Scientist: The target is a lipoyl synthase from an unclassified Actinomycetota bacterium, possibly just one domain: MVKTGFMVGLGETADEVDALLDRLAEVGVDVVTIGQYLRPSSRHLPVVEYVPPQVFAGYASYGEELGLVVVSGPFVRSSFEAEAAYRQALRRKGWGACS

The starting binder is this antibody Fv: VH: DVQLQESGPSLVKPSQTLSLTCSVTGDSITSDYWSWIRKFPGNRLEYMGYVSYSGRTYYNPSLKSRISITRDTSKNQYYLDLNSVTTEDTATYYCANLKSGYWGQGTLVTVSA VL: DIVLTQSPATLSVTPGNSVSLSCRASQSVASSLHWYQQKSHESPRLLIKAASTLMSGIPSRFSGSGSGTDFTLSINSVETEDFGMYFCQQGKDYQKTFGGGTKLEIK

The two are predicted to dock like this:
């Protein structure tokens, strides 16, 4: 079970996010979380945009086509979302009955 | 140095399928995104879709039921098929790599009885 | 779709004068806004990539500025070869869109 995540809203394009998802699937990642970048302090990069929910849904849809389990949304954070994604990956890959 | 060249018929009858070929030299079509764009009379440009380096496609939702973009990596070519054309599909059709800014010459396709 | 509105639709200018062309997006495209020139019977020519990056081989009298929703293409001291159509294009979304164009013509 390989998990990673990244944040959007830093000025990236949809095609750039798809390319990243391609790379993650290629290297054997199972679960990807995609959340909205929020500026932790004035020393960090500014938020370039707040990404609309339908854009997050598009990224999830593309990642699912690649065989990834994707949890994406403006408020996606934390290990709670990671646990739900893990359970979904088990069902998709047929791991649940044996694990 | 990337070059793109459109080819195909200049006249298509209504209800038929418009089929165009884009020949690419100077780069492999497995290395980037390859687009079709058309320009209507009156200078309106419409993005039609792409085929990606991995062979995935994106289609303009307004065309989704009629459009197909495919490729042949051994010939370094990609293709546009637009089904069920009407006179409203009369346009100059371009193949393009938008990342590099290279466009083909464009080919005028007239849809007429 | 992200709508790009270009203004003015037509801009008449005497060679040697400077002009600015506007492109406004219906929602933020960050810096993913590109400018093309298209002369009669030619393919579009990419002038400015990513709002402000001048493409190789494009004269330095062209410049681009803006981010988010408001973008400007500036031509300092217009030359006779600059007349033609100018389009903005956004690449932020999967569905790329183009502006309606500004025709730059001799006054």
């Amino acid at each position: 079970m390989v998990k990673t995540g990244f944040m959007v809203g830093l000025g990236e394009t949809a095609d750039e996010v798809d390319a990243l998802l391609d790379r993650l699937a290629e290297v054997g990642v199972d679960v990807v979380t995609i959340g909205q970048y929020l500026r932790p302090s004035s020393r960090h990069l500014p938020v370039v945009e707040y990404v609309p929910p339908q854009v997050f849904a598009g990224y999830a849809s593309y990642g699912e086509e690649l065989g990834l389990v994707v949890v994406s949304g403006p408020f996606v954070r934390s290990s709670f979302e990671a646990e739900a994604a893990y359970r979904q990956a088990l069902r998709r890959k047929g791991w649940g009955a044996c694990s | 140095d990337v070059q793109l060249q459109e080819s195909g018929p200049s006249l298509v009858k209504p209800s038929q399928t418009l089929s165009l070929t884009c020949s690419v030299t100077g780069d492999s079509i497995t290395s980037d995104y390859w687009s079709w764009i058309r320009k209507f009379p009156g200078n309106r440009l419409e993005y039609m879709g792409y085929v990606s380096y991995s062979g995935r496609t994106y289609y303009n939702p307004s065309l989704k039921s009629r459009i197909s973009i495919t490729r042949d990596t051994s010939k370094n070519q990609y293709y546009l098929d637009l089904n069920s054309v009407t006179t409203e599909d009369t346009a100059t059709y371009y193949c393009a790599n938008l990342k590099s800014g290279y466009w083909g010459q464009g080919t005028l396709v007239t849809v007429s009885a | 779709d992200i709508v790009l509105t270009q203004s003015p639709a037509t801009l008449s200018v005497t060679p040697g004068n400077s002009v600015s062309l506007s492109c406004r997006a219906s929602q933020s495209v960050a810096s993913s806004l590109h400018w093309y020139q298209q002369k009669s019977h030619e393919s579009p020519r990419l002038l400015i990539k990513a709002a402000s990056t001048l493409m190789s081989g494009i004269p330095s009298r062209f410049s681009g500025s803006g981010s988010g929703t408001d973008f400007t293409l500036s031509i300092n001291s217009v030359e006779t070869e600059d007349f033609g159509m100018y389009f903005c294009q956004q690449g932020k979304d999967y569905q790329k869109t183009f502006g309606g164009g500004t025709k730059l013509e001799i006054k």

How does it sit?

Colleague: Against acidic helical surfaces and neighbouring loops. Numbering each chain sequentially, VH Y53 hydrogen-bonds to target D22, and VH R56 rests against target Y62. VL A30 touches target G11. VL K92 hydrogen-bonds to the target backbone at E12 and A14 and forms a salt bridge with E49. VL Y94 lies against target A14 and hydrogen-bonds to D18, while VL K96 pairs with target D15. All structures and outcomes here are computed predictions, untested by experiment.

Scientist: Does VL L33→A/K92→R leave affinity intact?

Colleague: No, predicted affinity drops. The design has no reliable pose. L33 makes no steady target contact, and arginine keeps K92's charge, so its bulk may fit poorly, or the smaller alanine may undermine CDR-L1.

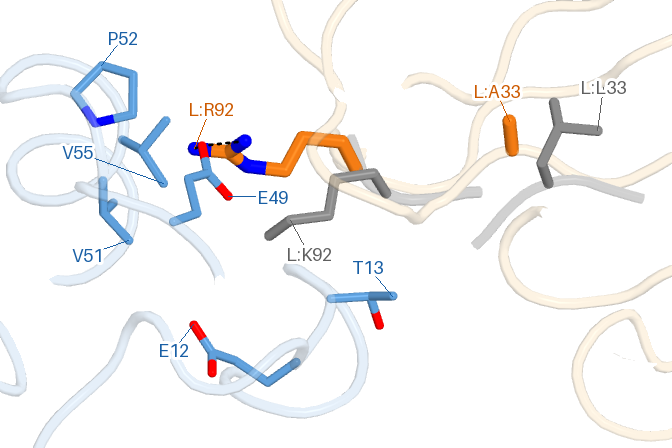
VL K92→R/L33→A near target E12, T13 and E49, with old side chains gray, new ones orange and target residues blue. Throughout, dashed lines are the polar contacts of just the one model drawn; a bond that most other predictions lack is treated as absent in the text.

Scientist: What is the expected effect of VL A30→D/K92→G?

Colleague: Much weaker expected binding, with an uncertain pose. Glycine cannot form K92's salt bridge to target E49, and aspartate brings negative charge beside target G11, next to acidic E12. Either could hurt.

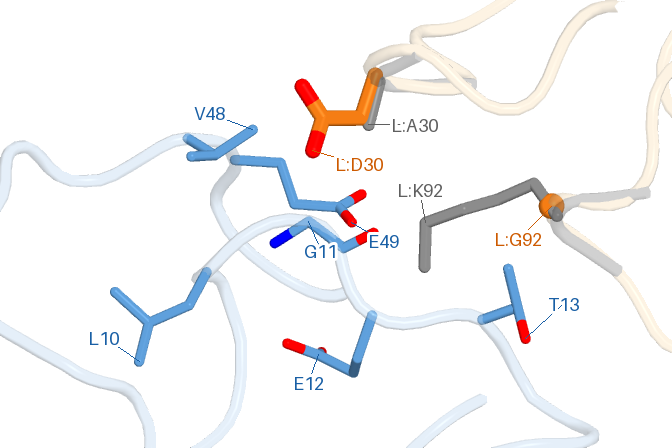
VL K92→G/A30→D, overlaid on the earlier pose, near target G11, E12 and E49.

Scientist: With VH Y33→F/R56→K and VL S28→H/G91→P, is the complex more or less stable?

Colleague: Less stable, by prediction, and its placement is unclear. In the baseline, Y33 grazes target D15, R56 meets Y62, G91 brushes T13 and S28 has no steady partner. Proline could distort CDR-L3, but no mutation is isolated.

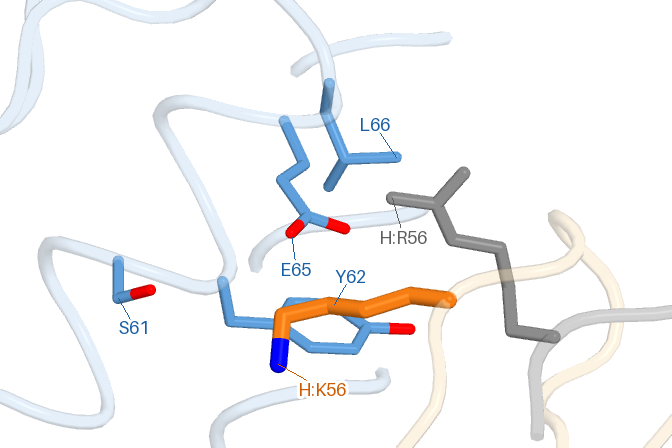
VH R56→K near target Y62 and E65.

Scientist: Does affinity survive VH R56→M with VL K96→N?

Colleague: No, it is predicted to fall sharply, and no dependable pose emerges. Both mutations remove positive charge facing an acidic target, and asparagine cannot reproduce K96's salt bridge with target D15.

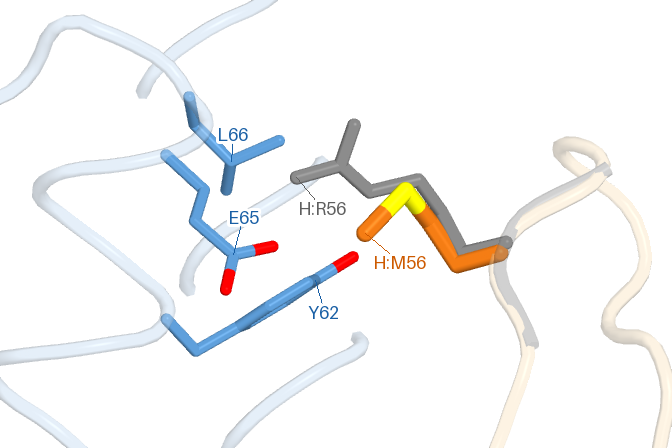
VH R56→M, overlaid on the earlier pose, near target Y62 and E65.

Scientist: What should VH S54→K/R56→K do to binding?

Colleague: It is expected to enhance it, and this becomes the baseline. In CDR-H2, S54 has no steady contact, whereas K54 lies along target D22 and forms a salt bridge with E26. K56 keeps the Y62 contact and adds a bridge to D18. Flexible, positive side chains seem to suit this row of helical carboxylates.

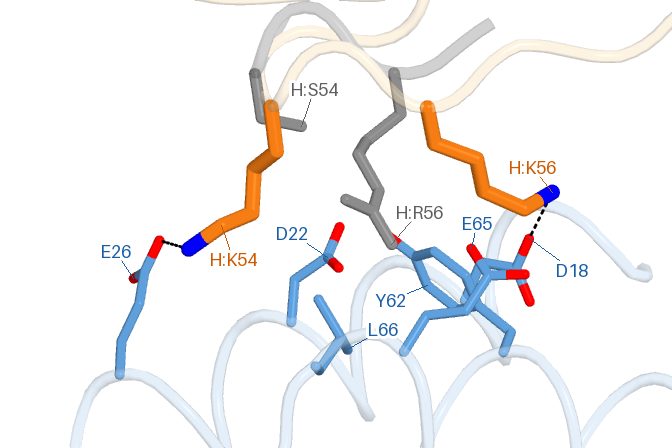
VH S54→K/R56→K near target D18, D22, E26 and Y62.

Scientist: Would VH K54→H/K56→L make the complex more or less stable?

Colleague: Far less stable in the prediction, with no trustworthy pose. Mostly neutral histidine and nonpolar leucine probably forfeit the salt bridges to target E26 and D18.

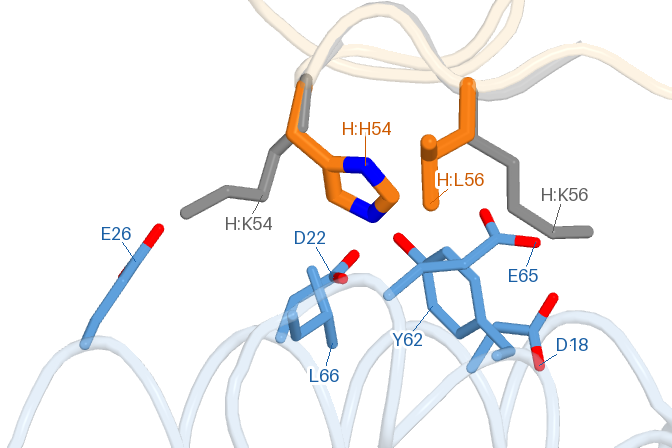
VH K54→H/K56→L, overlaid on the earlier pose, near target D18, D22 and E26.

Scientist: Is affinity preserved with VH Y33→R and VL S28→G/S32→I/Y94→F?

Colleague: No, computed affinity drops steeply, and the pose is unresolved. Y33, S28 and S32 only skim the target. Phenylalanine lacks the hydroxyl Y94 offers target D18, a plausible cost, though the other mutations may contribute.

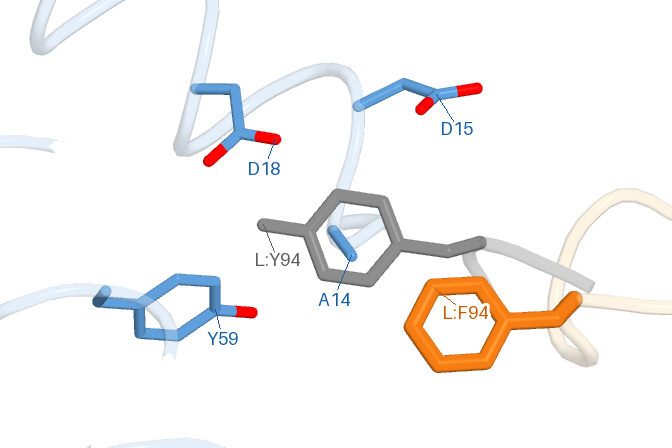
VL Y94→F near target A14, D18 and Y59.

Scientist: What is the expected effect of VH Y50→W with VL D93→S?

Colleague: Greatly diminished predicted binding, without a credible pose. Y50 lightly touches target D15 and D18, and D93 grazes A14. Tryptophan may crowd the helix, but such faint contacts explain little.

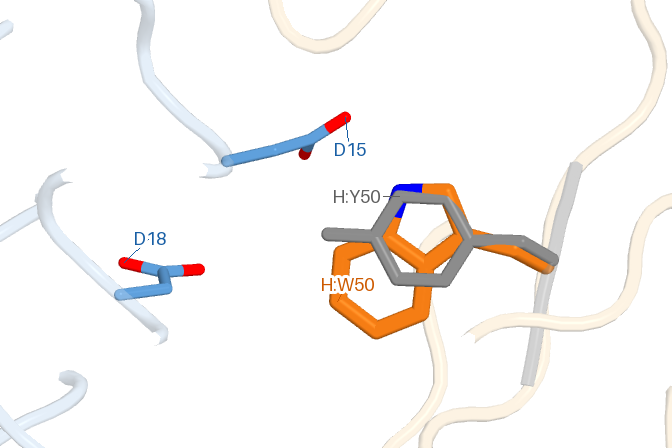
VH Y50→W, overlaid on the earlier pose, near target D15 and D18.

Scientist: With VL D93→L/Y94→W, is the complex more or less stable?

Colleague: Much more stable, as modelled, so both carry forward. W94 retains the target A14 contact and D18 hydrogen bond, and its larger ring also reaches V55, G58 and Y59. It seems to fill a hydrophobic patch between helices while still donating a hydrogen bond. L93 only brushes A14 and V55, though removing a negative charge may help too.

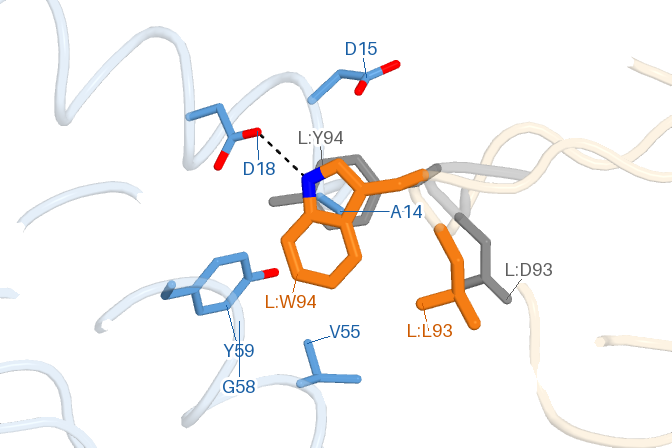
VL Y94→W/D93→L near target A14, D18, V55, G58 and Y59.

Scientist: Does VH K56→G with VL K92→Y leave affinity intact?

Colleague: No, predicted affinity falls a long way. Glycine barely reaches target Y62. Y92 keeps the A14 backbone bond and leans on T13, but loses the E12 bond and trades the E49 salt bridge for a hydrogen bond. VH Y33 gains bonds to target A19 and D22, yet VH Y53 and K54 lose theirs to D22, and VL A30 leaves G11. The new contacts apparently cannot compensate.

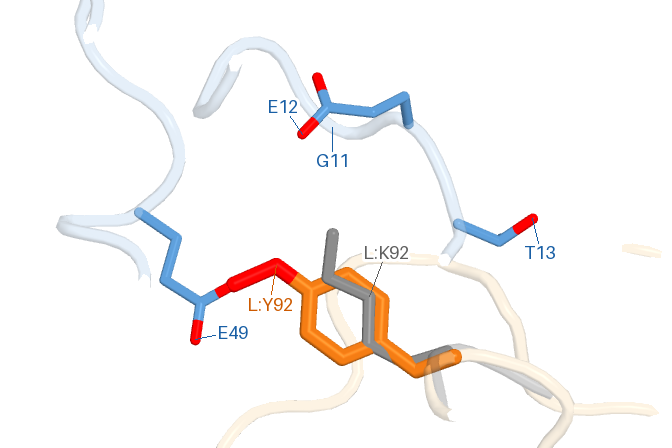
VL K92→Y near target E12, T13 and E49.

Scientist: What should VH Y53→W/K54→H with VL S28→A/L93→Y do to binding?

Colleague: It is expected to weaken it greatly. W53 and H54 both hydrogen-bond to target D22, but the salt bridge K54 makes there in this baseline disappears. A28 loses a faint touch on target E49, while Y93 bonds to E49 and rests on V55. The lost charge may matter, but these contacts hardly explain so large a drop.

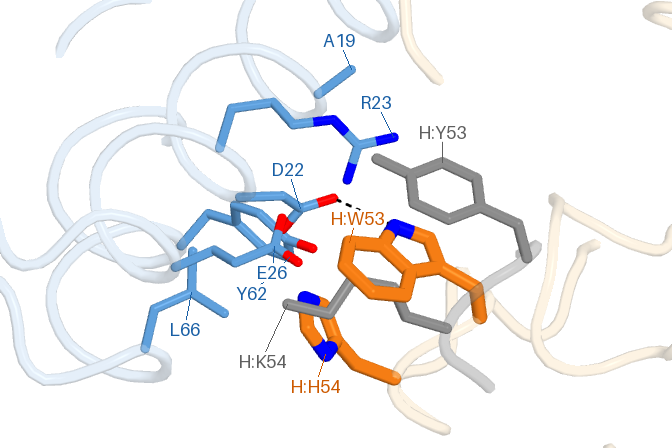
VH K54→H/Y53→W near target A19, D22 and E26.

Scientist: Would VH K99→S with VL S31→N make the complex more or less stable?

Colleague: About equally stable, by prediction, so the baseline stays. Neither position, in CDR-H3 or CDR-L1, holds a steady target contact before or after, which probably explains the indifference.

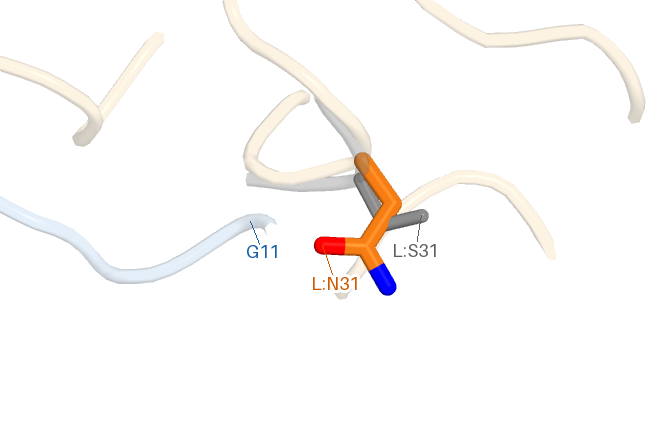
VL S31→N near target G11.

Scientist: Does affinity hold with VH Y33→T/Y50→D and VL S28→R/L93→I?

Colleague: No, modelled affinity drops heavily, and the pose is doubtful. Y50 hydrogen-bonds to target D15 in this baseline, and an aspartate there could repel it. The other positions make only glancing contacts, so their share is unclear.

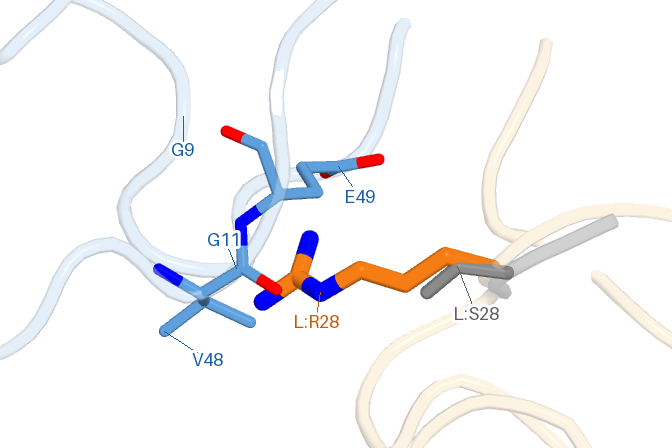
VL S28→R, overlaid on the earlier pose, near target V48 and E49.

Scientist: What is the expected effect of VH Y53→P/Y58→H/K99→S with VL G91→S?

Colleague: Stronger predicted binding, making this the baseline. P53 gives up the hydrogen bond to target D22, and VH K54 loses its salt bridge there, while VH Y33 gains a bond to the D15 backbone. H58 and S99 have no steady contacts, and S91 still just grazes target T13. The loops may settle more favorably, but the contacts don't clearly account for the gain.

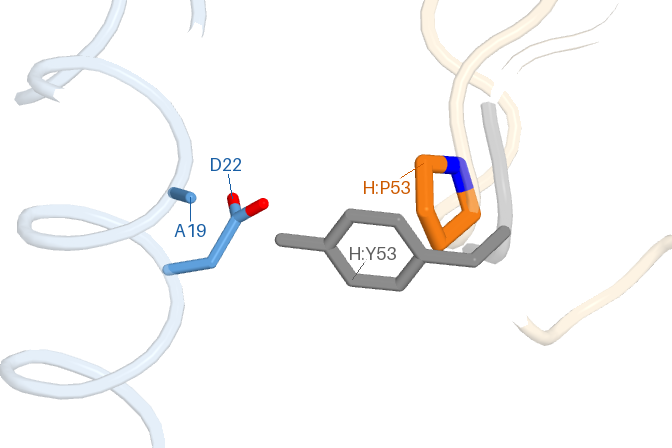
VH Y53→P near target A19 and D22.

Scientist: With VH Y33→F/Y50→S and VL A30→S/L93→E, is the complex more or less stable?

Colleague: Far less stable, as computed. F33 still touches target D15, but both tyrosine hydrogen bonds to that residue vanish. S30 loosens the contact with target G11, and E93 adds negative charge and leaves V55. CDR-H2 picks up contacts with target Y62, E65 and L66, but VH K56 loses its D18 salt bridge. Releasing D15 is a plausible contributor.

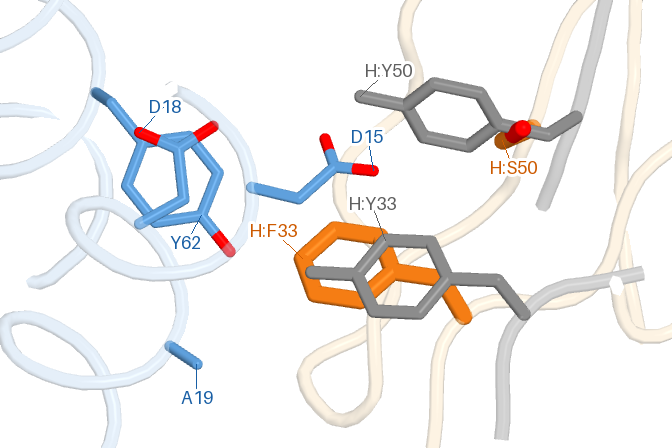
VH Y33→F/Y50→S near target D15 and D18.

Scientist: Does VH K54→N with VL W94→L leave affinity intact?

Colleague: No, predicted affinity plunges, with no convincing pose. Leucine cannot hydrogen-bond to target D18 and probably covers less of the patch around V55 and Y59. Asparagine also removes the positive charge beside target D22.

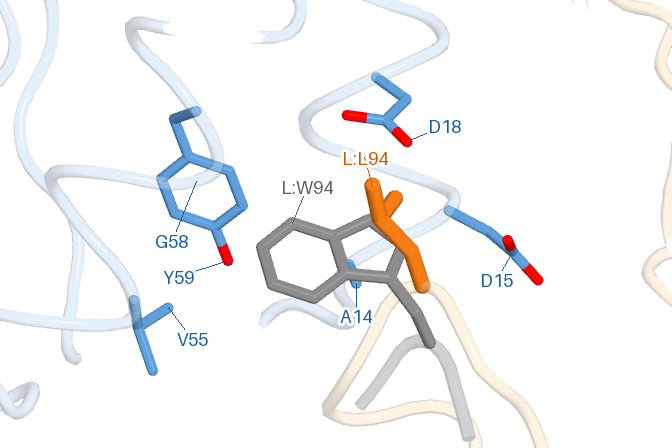
VL W94→L near target D18, V55 and Y59.

Scientist: What should VH Y33→E with VL K92→D do to binding?

Colleague: It is expected to diminish it greatly, and the pose cannot be trusted. Glutamate replaces a tyrosine bonded to target D15, and aspartate replaces the lysine paired with target E49. Both likely set acid against acid.

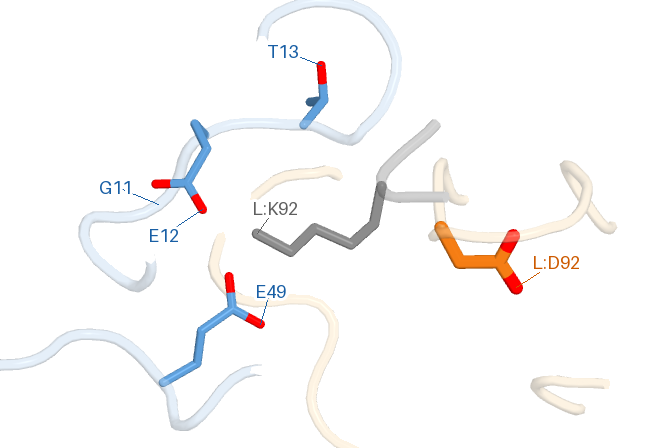
VL K92→D, overlaid on the earlier pose, near target E12 and E49.

Scientist: Which design comes out best overall?

Colleague: The one carrying VH Y53→P/S54→K/R56→K/Y58→H/K99→S and VL G91→S/D93→L/Y94→W. Its modelled interface is confident, and it is predicted to bind far better than the start: VH: DVQLQESGPSLVKPSQTLSLTCSVTGDSITSDYWSWIRKFPGNRLEYMGYVSPKGKTHYNPSLKSRISITRDTSKNQYYLDLNSVTTEDTATYYCANLSSGYWGQGTLVTVSA VL: DIVLTQSPATLSVTPGNSVSLSCRASQSVASSLHWYQQKSHESPRLLIKAASTLMSGIPSRFSGSGSGTDFTLSINSVETEDFGMYFCQQSKLWQKTFGGGTKLEIK

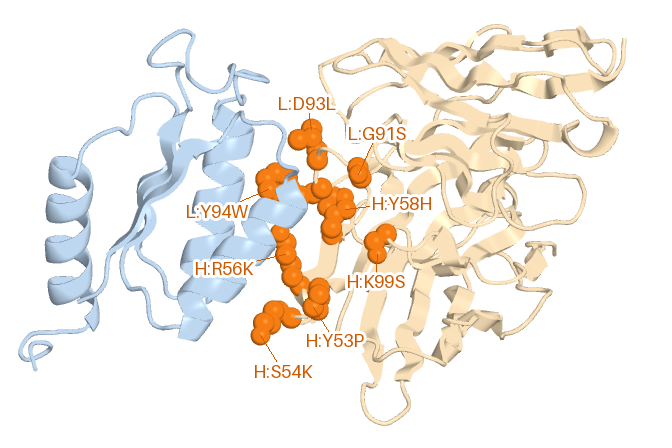
The final complex, with the target pale blue, the binder pale orange and side chains that differ from the start as orange spheres.

Scientist: So what does this target want from a binder?

Colleague: The predictions favor lysines facing its acids: VL K92 at E49 and the adjoining E12 backbone, VL K96 at D15, VH K56 at D18 and Y62, and VH K54 beside D22. They favor a large aromatic hydrogen-bond donor at VL 94, with tryptophan covering target A14, V55, G58 and Y59 while bonding to D18. Tyrosines at VH 33 and 50 hold target D15, and small VL A30 fits against G11.

VH Y53's bond to D22 appears dispensable, and VH 99 and VL 31 look tolerant. The predictions argue against adding acids at the interface, replacing those lysines, even with arginine at VL 92, or stripping hydrogen-bond donors from the key aromatics. Since the mutations come in groups, each single-position preference remains an inference.